Nanobody design against a bacterial cation transport regulator

Target sequence: MPYASISELPDAVRDHVPKHAQEIYKEAFNSAWNEYADKDARRGDESREEAAHKVAWAAVKKQYRKGADGDWHAQSPSRKVRTAGRAP

Starting nanobody sequence: QVQLQESGGGLVQAGGSLRLSCAKSGRGFIVLTMGWFRQAPGKEREFVAAISSYRGRTNYADSVKGRFTILRDKGMNTAYLQMNSLEPEDTAVYYCAAKGLSEDSDSLEYFWGQGTQVTVSS

Computed backbone of the complex, before any changes:
Amino acid sequence: MPYASISELPDAVRDHVPKHAQEIYKEAFNSAWNEYADKDARRGDESREEAAHKVAWAAVKKQYRKGADGDWHAQSPSRKVRTAGRAP
Amino acid sequence: QVQLQESGGGLVQAGGSLRLSCAKSGRGFIVLTMGWFRQAPGKEREFVAAISSYRGRTNYADSVKGRFTILRDKGMNTAYLQMNSLEPEDTAVYYCAAKGLSEDSDSLEYFWGQGTQVTVSS
Repeated sequence: MPYASISELPDAVRDHVPKHAQEIYKEAFNSAWNEYADKDARRGDESREEAAHKVAWAAVKKQYRKGADGDWHAQSPSRKVRTAGRAP
Repeated sequence: QVQLQESGGGLVQAGGSLRLSCAKSGRGFIVLTMGWFRQAPGKEREFVAAISSYRGRTNYADSVKGRFTILRDKGMNTAYLQMNSLEPEDTAVYYCAAKGLSEDSDSLEYFWGQGTQVTVSS
């Protein structure tokens, strides 16, 4: 069964990334788990669980990156805010 | 880089017990499964036990069920193999293995330890 909450995620994941990234991981894992119910949708010797973990980690990396401190941080917004400065 | 280091091997009398440990060092690898394989002289390496990060699911070779127990710490940095009721046929080099995701490549990768000798005398 897929994960109902981030507290059910593997400790290796929970200790690896911040809680918001864990929410992304959980949602992507659950979605991929359902998608990979058919063995033909998976590649090589990957189990359904392994395939779902790969998708979940890739989803986290779309929004998080590893910092120089070795910890994972939300991708810094490099949006075009340099002209606006700060909003009150 | 990731390294696995086994410990806890040695000589034990038949009927005795040993506990093997496997410590993962290094970063950049999210461990999904840790396990133990063994290789007796003149034989192929064979599966012994594995533990998954997903809900702690375990699998055992038929030859060790009921006698061996695989355990892990919460972070999947250490796996243990509790071996009870040891028999001379359990004599082998025991290898720790880990399967998981490389942070950089999103691919599944395997790592192996150097092995630890277990010798069971009759």

Residues are numbered sequentially along each chain, not by an antibody scheme. All structures and outcomes here are predictions from modeled complexes, not measurements.

The site is mostly helical. The nanobody's CDR1 lies against target His53 and Trp57, while CDR2 reaches target Tyr3, Phe29, Glu49 and the N-terminus. CDR3 runs along target Glu50, Lys54, Trp57 and Lys61 toward Lys66 and Trp72. Each variant edits the incumbent, the best nanobody so far, and is compared with it.

1. The first edit is glutamate 103 to phenylalanine, in CDR3. The glutamate hydrogen-bonds to target His16, forms a salt bridge with Lys66 and packs against His16, Trp57 and Trp72; its backbone bonds to Trp57 and Lys61. The edit is predicted to be neutral and is not kept. The ring lies on target Ala12 and Trp57, and only the backbone bond to Trp57 survives. Nonpolar contact may offset the lost polar bonds.

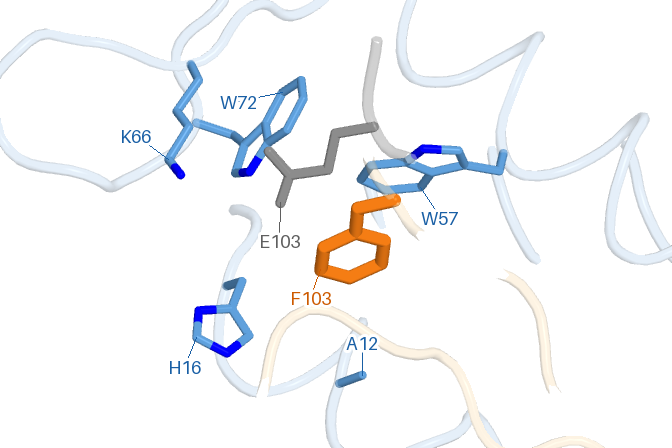
Glutamate 103 to phenylalanine near target His16, Trp57 and Lys66, with the old side chain gray, the new one orange and target residues blue. Each close-up shows one of several predicted models, with close polar atoms joined by dashes; the text follows the consensus of the predictions, so the two can differ.

2. Leucine 32, a CDR1 residue resting on target His53, is changed to alanine. Predicted affinity holds about level, and the starting design remains the incumbent. Alanine only grazes target Glu49, Glu50 and His53, which suggests that the leucine's bulk contributes little.

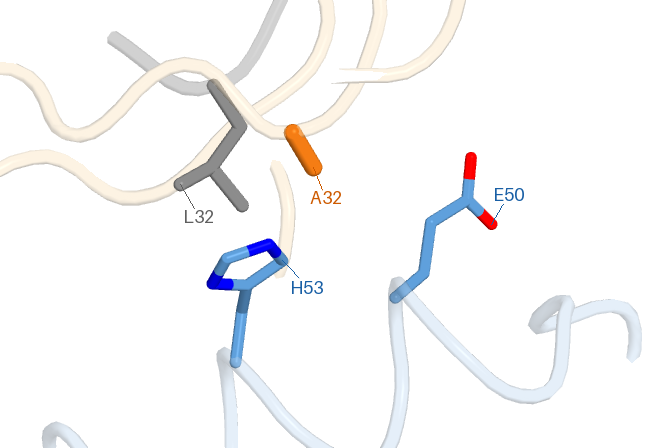
Leucine 32 to alanine, with target Glu50 and His53.

3. In CDR2, tyrosine 54 to phenylalanine removes the hydroxyl from a ring that packs against target Tyr3, Phe29 and Glu49. This is computed to be favorable, and the variant becomes the incumbent. Phenylalanine keeps those neighbors and adds target Pro2 and Trp33, while binder Arg27 and Ile30 gain contacts with target His16 and Pro10, respectively. This largely aromatic pocket probably prefers a ring with no polar group to bury.

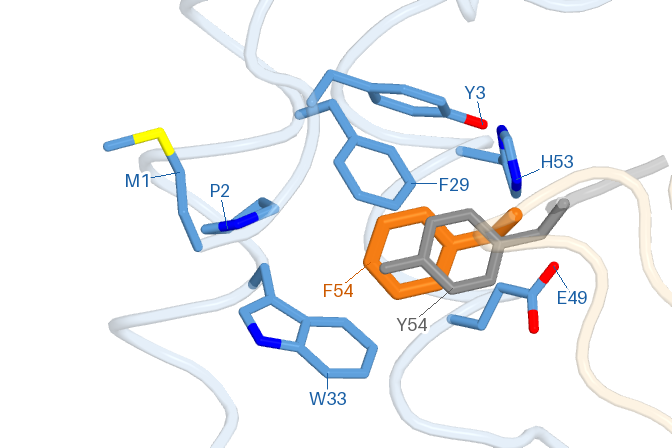
Tyrosine 54 to phenylalanine among target Pro2, Tyr3, Phe29, Trp33 and Glu49.

4. Arginine 27 to aspartate reverses a charge in CDR1. The arginine touches and hydrogen-bonds to target His16 and Gly70, the latter through its backbone, and forms a salt bridge with Asp71. Predicted affinity falls, so arginine stays. Aspartate makes no lasting contact with the target; it is probably too short, and its charge is ill suited to target Asp69 and Asp71.

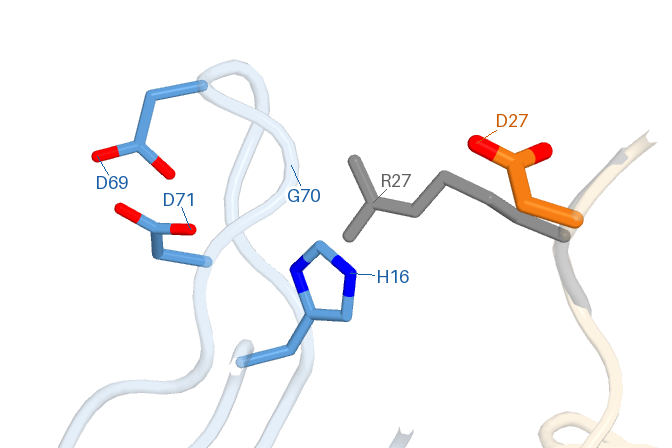
Arginine 27 to aspartate, with target His16, Asp69, Gly70 and Asp71.

5. Aspartate 106 to lysine alters a CDR3 residue that forms a salt bridge with target Lys61. The edit is predicted to be strongly deleterious and is dropped. The model cannot place this nanobody with confidence, so there are no new contacts to read. Repulsion between the two lysines is a plausible cause.

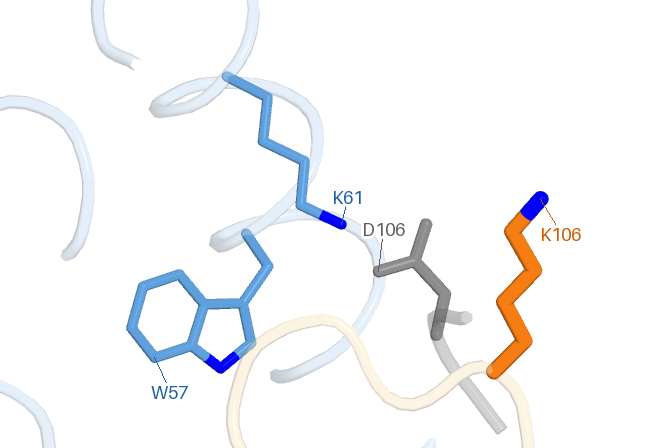
Aspartate 106 to lysine, with target Trp57 and Lys61.

6. Leucine 108 to isoleucine moves the branch point of a CDR3 side chain that, in the incumbent, packs against target Glu50. It is predicted to stabilize the complex and is carried forward with Phe54. Isoleucine lies against target Lys54 instead, and binder Leu32 loses its contact with Glu50. The new shape may fit the lysine's hydrocarbon stem better, though the contacts alone do not explain the gain.

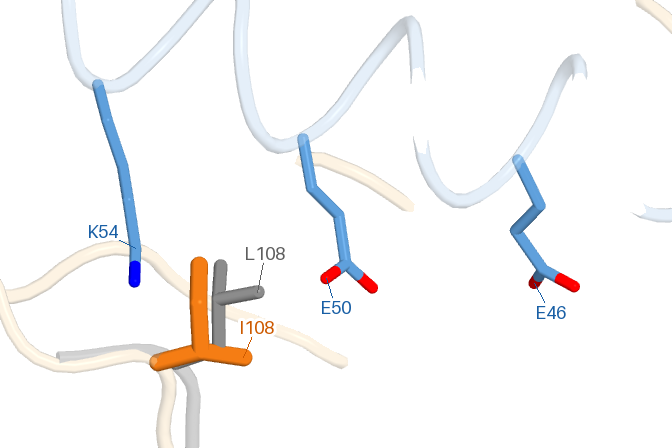
Leucine 108 to isoleucine beside target Glu46, Glu50 and Lys54.

7. Valine 31, in CDR1, only brushes target Pro10 and is changed to proline. Predicted affinity falls sharply, and valine is retained. Proline is just as peripheral, near target Pro10 and Ala12, but hydrogen bonds disappear in all three binder loops: Arg27 to target Gly70, Arg55 to target Met1, and Asp104 to target Lys61. Proline restricts the backbone and lacks an amide hydrogen, so it may distort CDR1 and shift the whole fit.

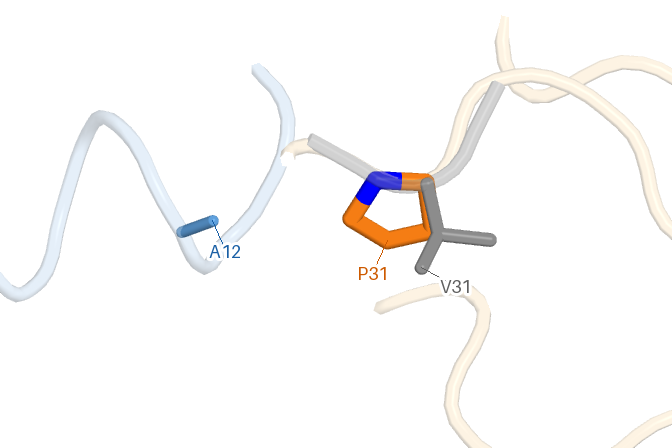
Valine 31 to proline, with target Ala12.

8. Next comes glutamate 103 to methionine. In this incumbent the glutamate packs only against target Trp57 and makes backbone bonds to Trp57 and Lys61, without its earlier links to His16 and Lys66. The edit is predicted to be beneficial and joins Phe54 and Ile108 in the incumbent. Methionine keeps both backbone bonds and packs against target Ala12, Trp57 and Trp72, while binder Ile30 gains target Tyr25, and binder Leu32 and Ile108 regain target Glu50. A flexible nonpolar chain seems to suit this tryptophan-lined patch better than an unpaired charge.

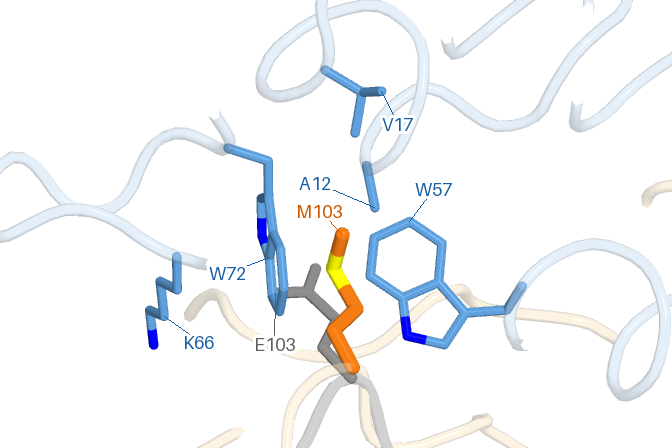
Glutamate 103 to methionine among target Ala12, Val17, Trp57, Lys66 and Trp72.

9. Serine 105 to arginine lengthens a CDR3 residue that has only slight contact with target Lys61. The change is predicted to be harmless but brings no gain, and it is not adopted. Arginine finds no steady partner on the target and probably points into solvent.

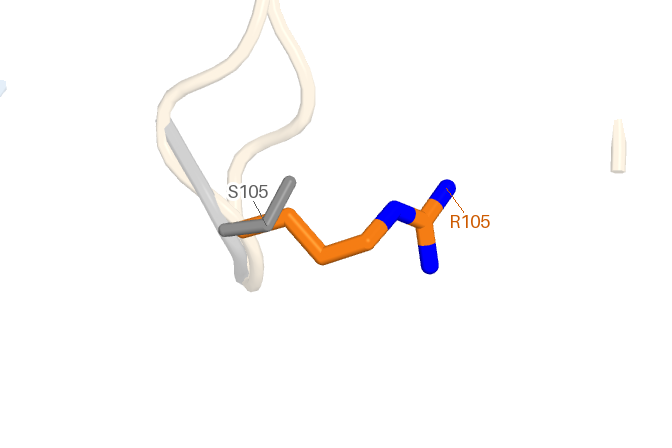
Serine 105 to arginine, with no target residue near enough to be drawn.

10. Leucine 101 to phenylalanine enlarges a CDR3 side chain seated against target His53, Lys54 and Trp57. This is computed to be highly unfavorable, so leucine stays. The ring keeps Lys54 and Trp57 but loses His53. Binder Met103 and Asp104 lose their backbone bonds to target Lys61, and CDR2 contacts rearrange around target Glu49. The ring is probably too large for this spot and displaces the loop.

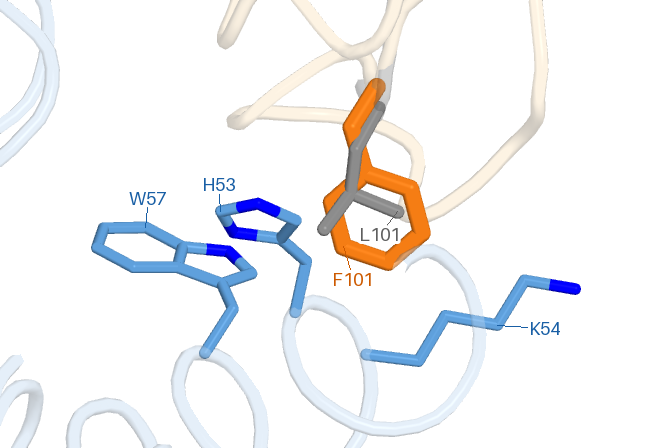
Leucine 101 to phenylalanine against target His53, Lys54 and Trp57.

11. Isoleucine 30 to phenylalanine alters the CDR1 residue now tucked among target Pro10, Val13, Tyr25 and Trp57. The edit is predicted to destabilize the complex severely and is discarded. Phenylalanine trades Pro10 for Ala12 and keeps the others, but binder Leu101 loses target Trp57 and binder Arg57 loses its salt bridge to target Glu49. The pocket appears sized for a compact, branched side chain.

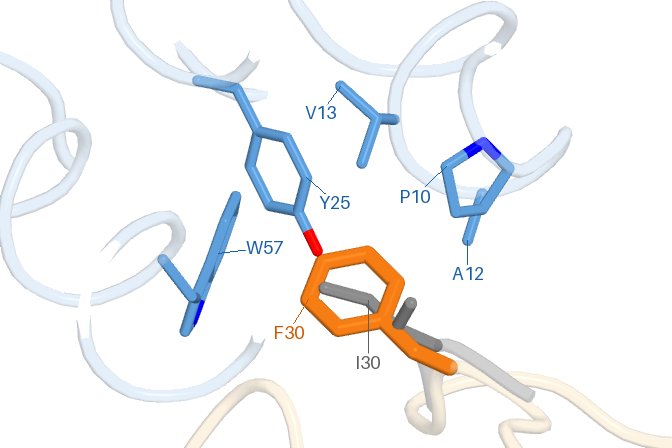
Isoleucine 30 to phenylalanine among target Pro10, Ala12, Val13, Tyr25 and Trp57.

12. Leucine 32 to lysine introduces a charge where the leucine now packs against target Glu50 and His53. It is predicted to be very harmful, and the incumbent stands. Lysine forms a salt bridge with target Glu46 and lies against Glu49, Glu50 and His53, while binder Leu101 loses His53. Even among these acids, the new ion pair may not repay the cost of partly removing a charge from water.

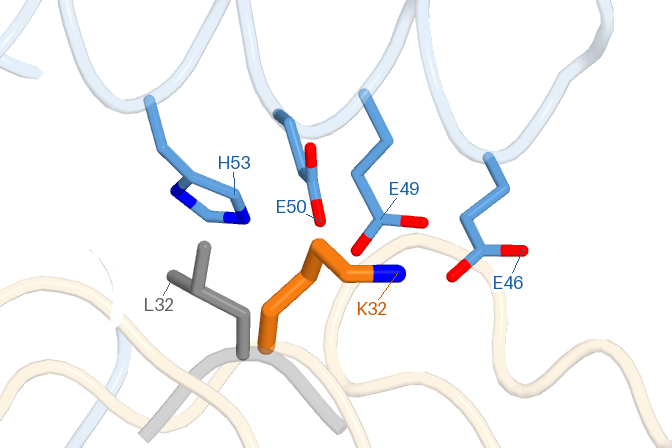
Leucine 32 to lysine, with target Glu46, Glu49, Glu50 and His53.

13. Phenylalanine 54 to proline replaces the ring that contacts target Pro2, Tyr3, Phe29, Trp33 and Glu49. Predicted affinity falls, and phenylalanine is kept. Proline no longer reaches Trp33 or Glu49, and binder Lys99 loses its salt bridge to target Glu46. New hydrogen bonds to target Tyr3 and Asp11 apparently cannot make up for a less well filled pocket and a more constrained loop.

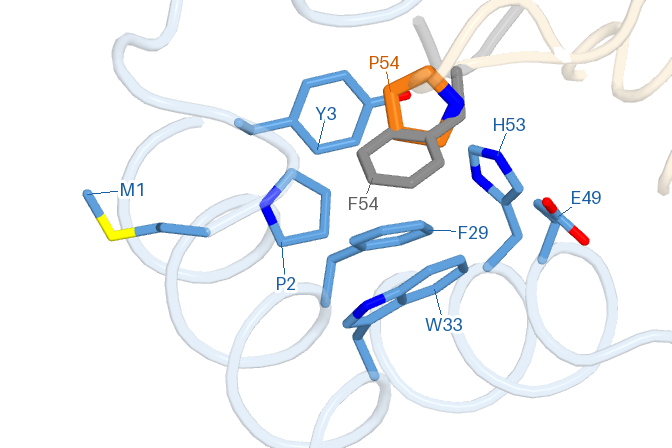
Phenylalanine 54 to proline among target Pro2, Tyr3, Phe29, Trp33 and Glu49.

14. Leucine 32 to glutamine puts an uncharged amide in place of the side chain on target Glu50 and His53. The edit is predicted to be deleterious, though less so than lysine, and is dropped. Glutamine touches the same residues without hydrogen-bonding to the target, and binder Leu101 again loses His53. Partial burial of a polar group is the likely cost.

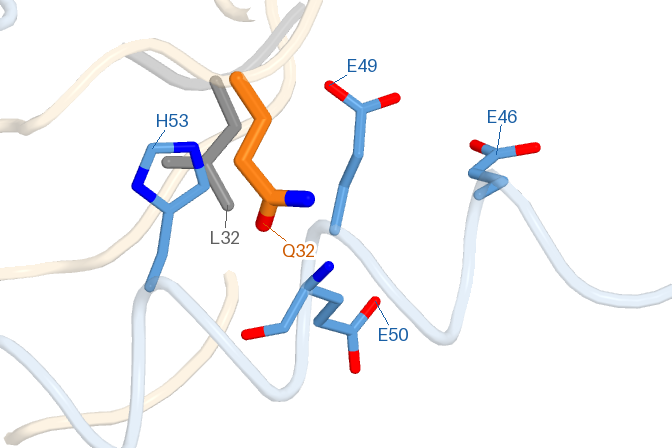
Leucine 32 to glutamine, with target Glu46, Glu49, Glu50 and His53.

15. Leucine 32 to isoleucine reshapes that same contact with target Glu50 and His53. Predicted affinity is essentially unchanged, so leucine remains. Isoleucine keeps both neighbors and adds target Glu49. As with alanine, a different nonpolar shape seems to be tolerated.

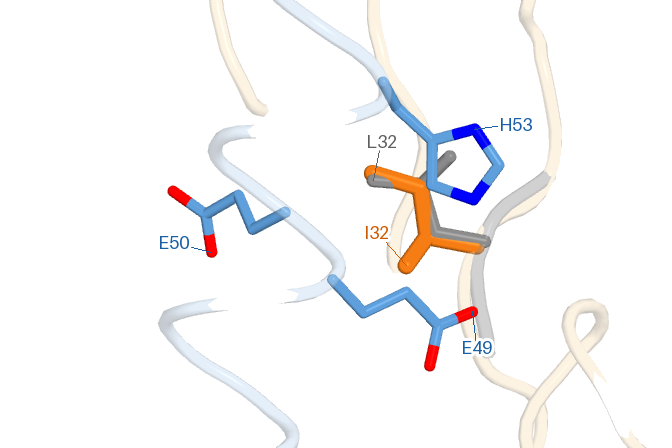
Leucine 32 to isoleucine, with target Glu49, Glu50 and His53.

16. Aspartate 106 to methionine removes the charge from a residue that both packs against target Lys61 and forms a salt bridge with it. The result is predicted to be neutral, and the incumbent is unchanged. Methionine spreads across target Lys54, Trp57, Ala58 and Lys61, while binder Leu101 loses target Trp57 and binder Met103 loses its backbone bond to Lys61. Broader packing may compensate for the missing ion pair.

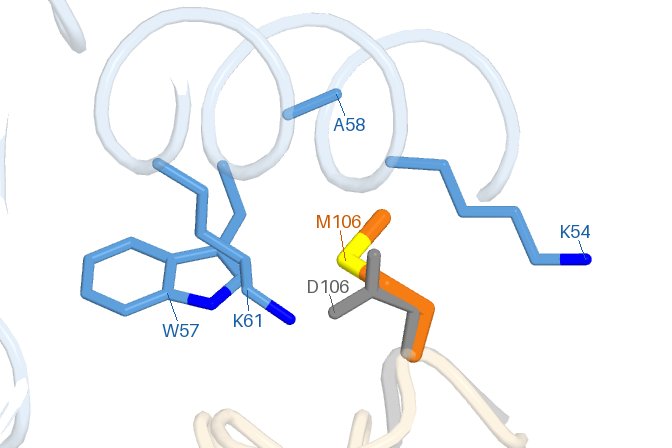
Aspartate 106 to methionine, with target Lys54, Trp57, Ala58 and Lys61.

17. Methionine 103 to phenylalanine edits the residue that packs against target Ala12, Trp57 and Trp72 and makes backbone bonds to Trp57 and Lys61. This is computed to be strongly unfavorable, so methionine stays. The ring has the same packing partners, but both it and binder Asp104 lack the backbone bond to target Lys61, and binder Leu101 loses target Trp57. Phenylalanine only matched glutamate in variant 1; its rigid ring probably cannot settle here as methionine does without shifting the loop.

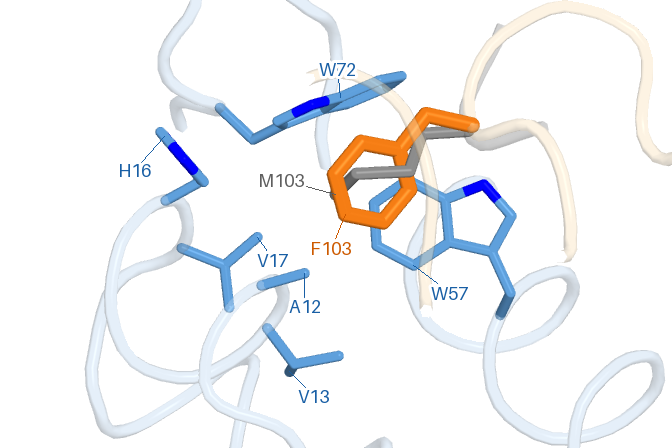
Methionine 103 to phenylalanine among target Ala12, Val13, His16, Trp57 and Trp72.

18. Aspartate 106 to glutamate lengthens the acid paired with target Lys61. The computed effect is negligible, and aspartate is retained. Glutamate preserves the salt bridge and packing, although binder Leu101 and Met103 lose the same contacts as in variant 16. The flexible target lysine can presumably meet an acid of either length.

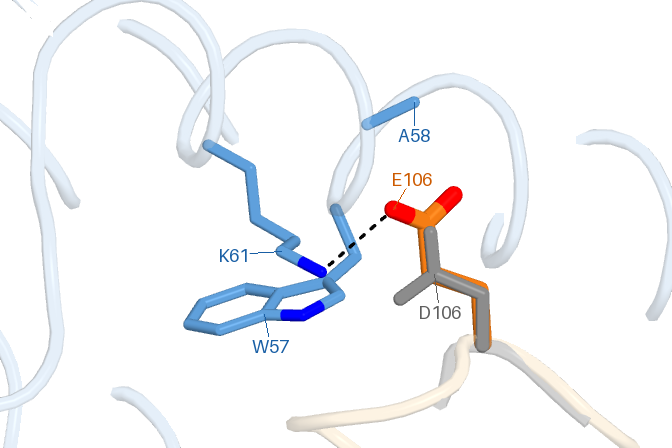
Aspartate 106 to glutamate, with target Trp57, Ala58 and Lys61.

19. Leucine 32 to phenylalanine places a ring at the contact with target Glu50 and His53. The edit is predicted to be neutral and is not kept. Phenylalanine touches both residues. Binder Leu101 loses His53, as it does with lysine and glutamine here, so that loss alone cannot explain their outcomes; polarity is the likelier cause.

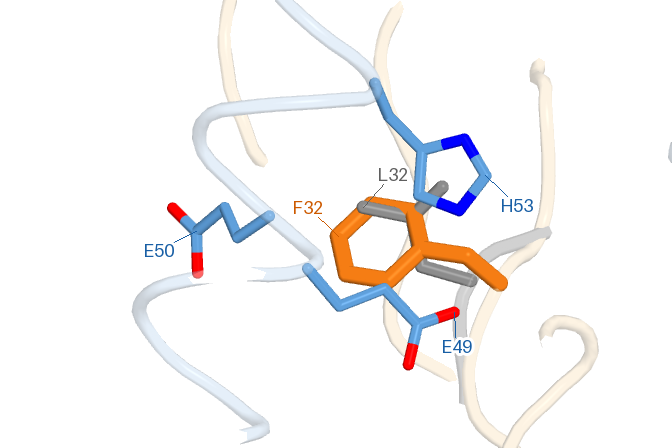
Leucine 32 to phenylalanine, with target Glu49, Glu50 and His53.

The best design is variant 8, which carries tyrosine 54 to phenylalanine, leucine 108 to isoleucine and glutamate 103 to methionine. Its predicted affinity is far above that of the starting nanobody, and its interface is modeled with confidence.

Final nanobody sequence: QVQLQESGGGLVQAGGSLRLSCAKSGRGFIVLTMGWFRQAPGKEREFVAAISSFRGRTNYADSVKGRFTILRDKGMNTAYLQMNSLEPEDTAVYYCAAKGLSMDSDSIEYFWGQGTQVTVSS

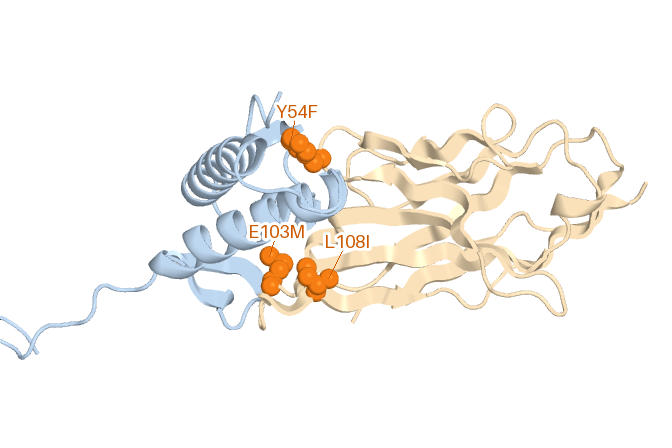
The whole final complex, with the target pale blue, the nanobody pale orange and side chains that differ from the start as orange spheres.

For this target, the predictions favor closely fitted nonpolar side chains in two regions. Around target Trp57, they favor branched Ile30 and Leu101 and flexible Met103 on the binder; phenylalanine is much worse than any of these. In the pocket formed by target Tyr3, Phe29 and Trp33, they favor phenylalanine at binder position 54 over tyrosine or proline. Nearby, isoleucine is preferred to leucine at binder position 108, against target Glu50 and Lys54. Binder position 32 accepts small or large nonpolar residues, but lysine and glutamine are disfavored.

At the edges, the predictions favor arginine over aspartate at binder position 27, and an acid or methionine rather than lysine at 106, facing target Lys61. Position 105 tolerates arginine. The salt bridges from binder Lys99 and Arg57 to target Glu46, Glu49 and Glu50 are part of the final model but are not tested directly. Finally, the predictions favor avoiding proline at binder position 31 and keeping the CDR3 backbone seated on the target: each variant that loses the backbone bond from binder Asp104 to target Lys61 is predicted to bind much more weakly.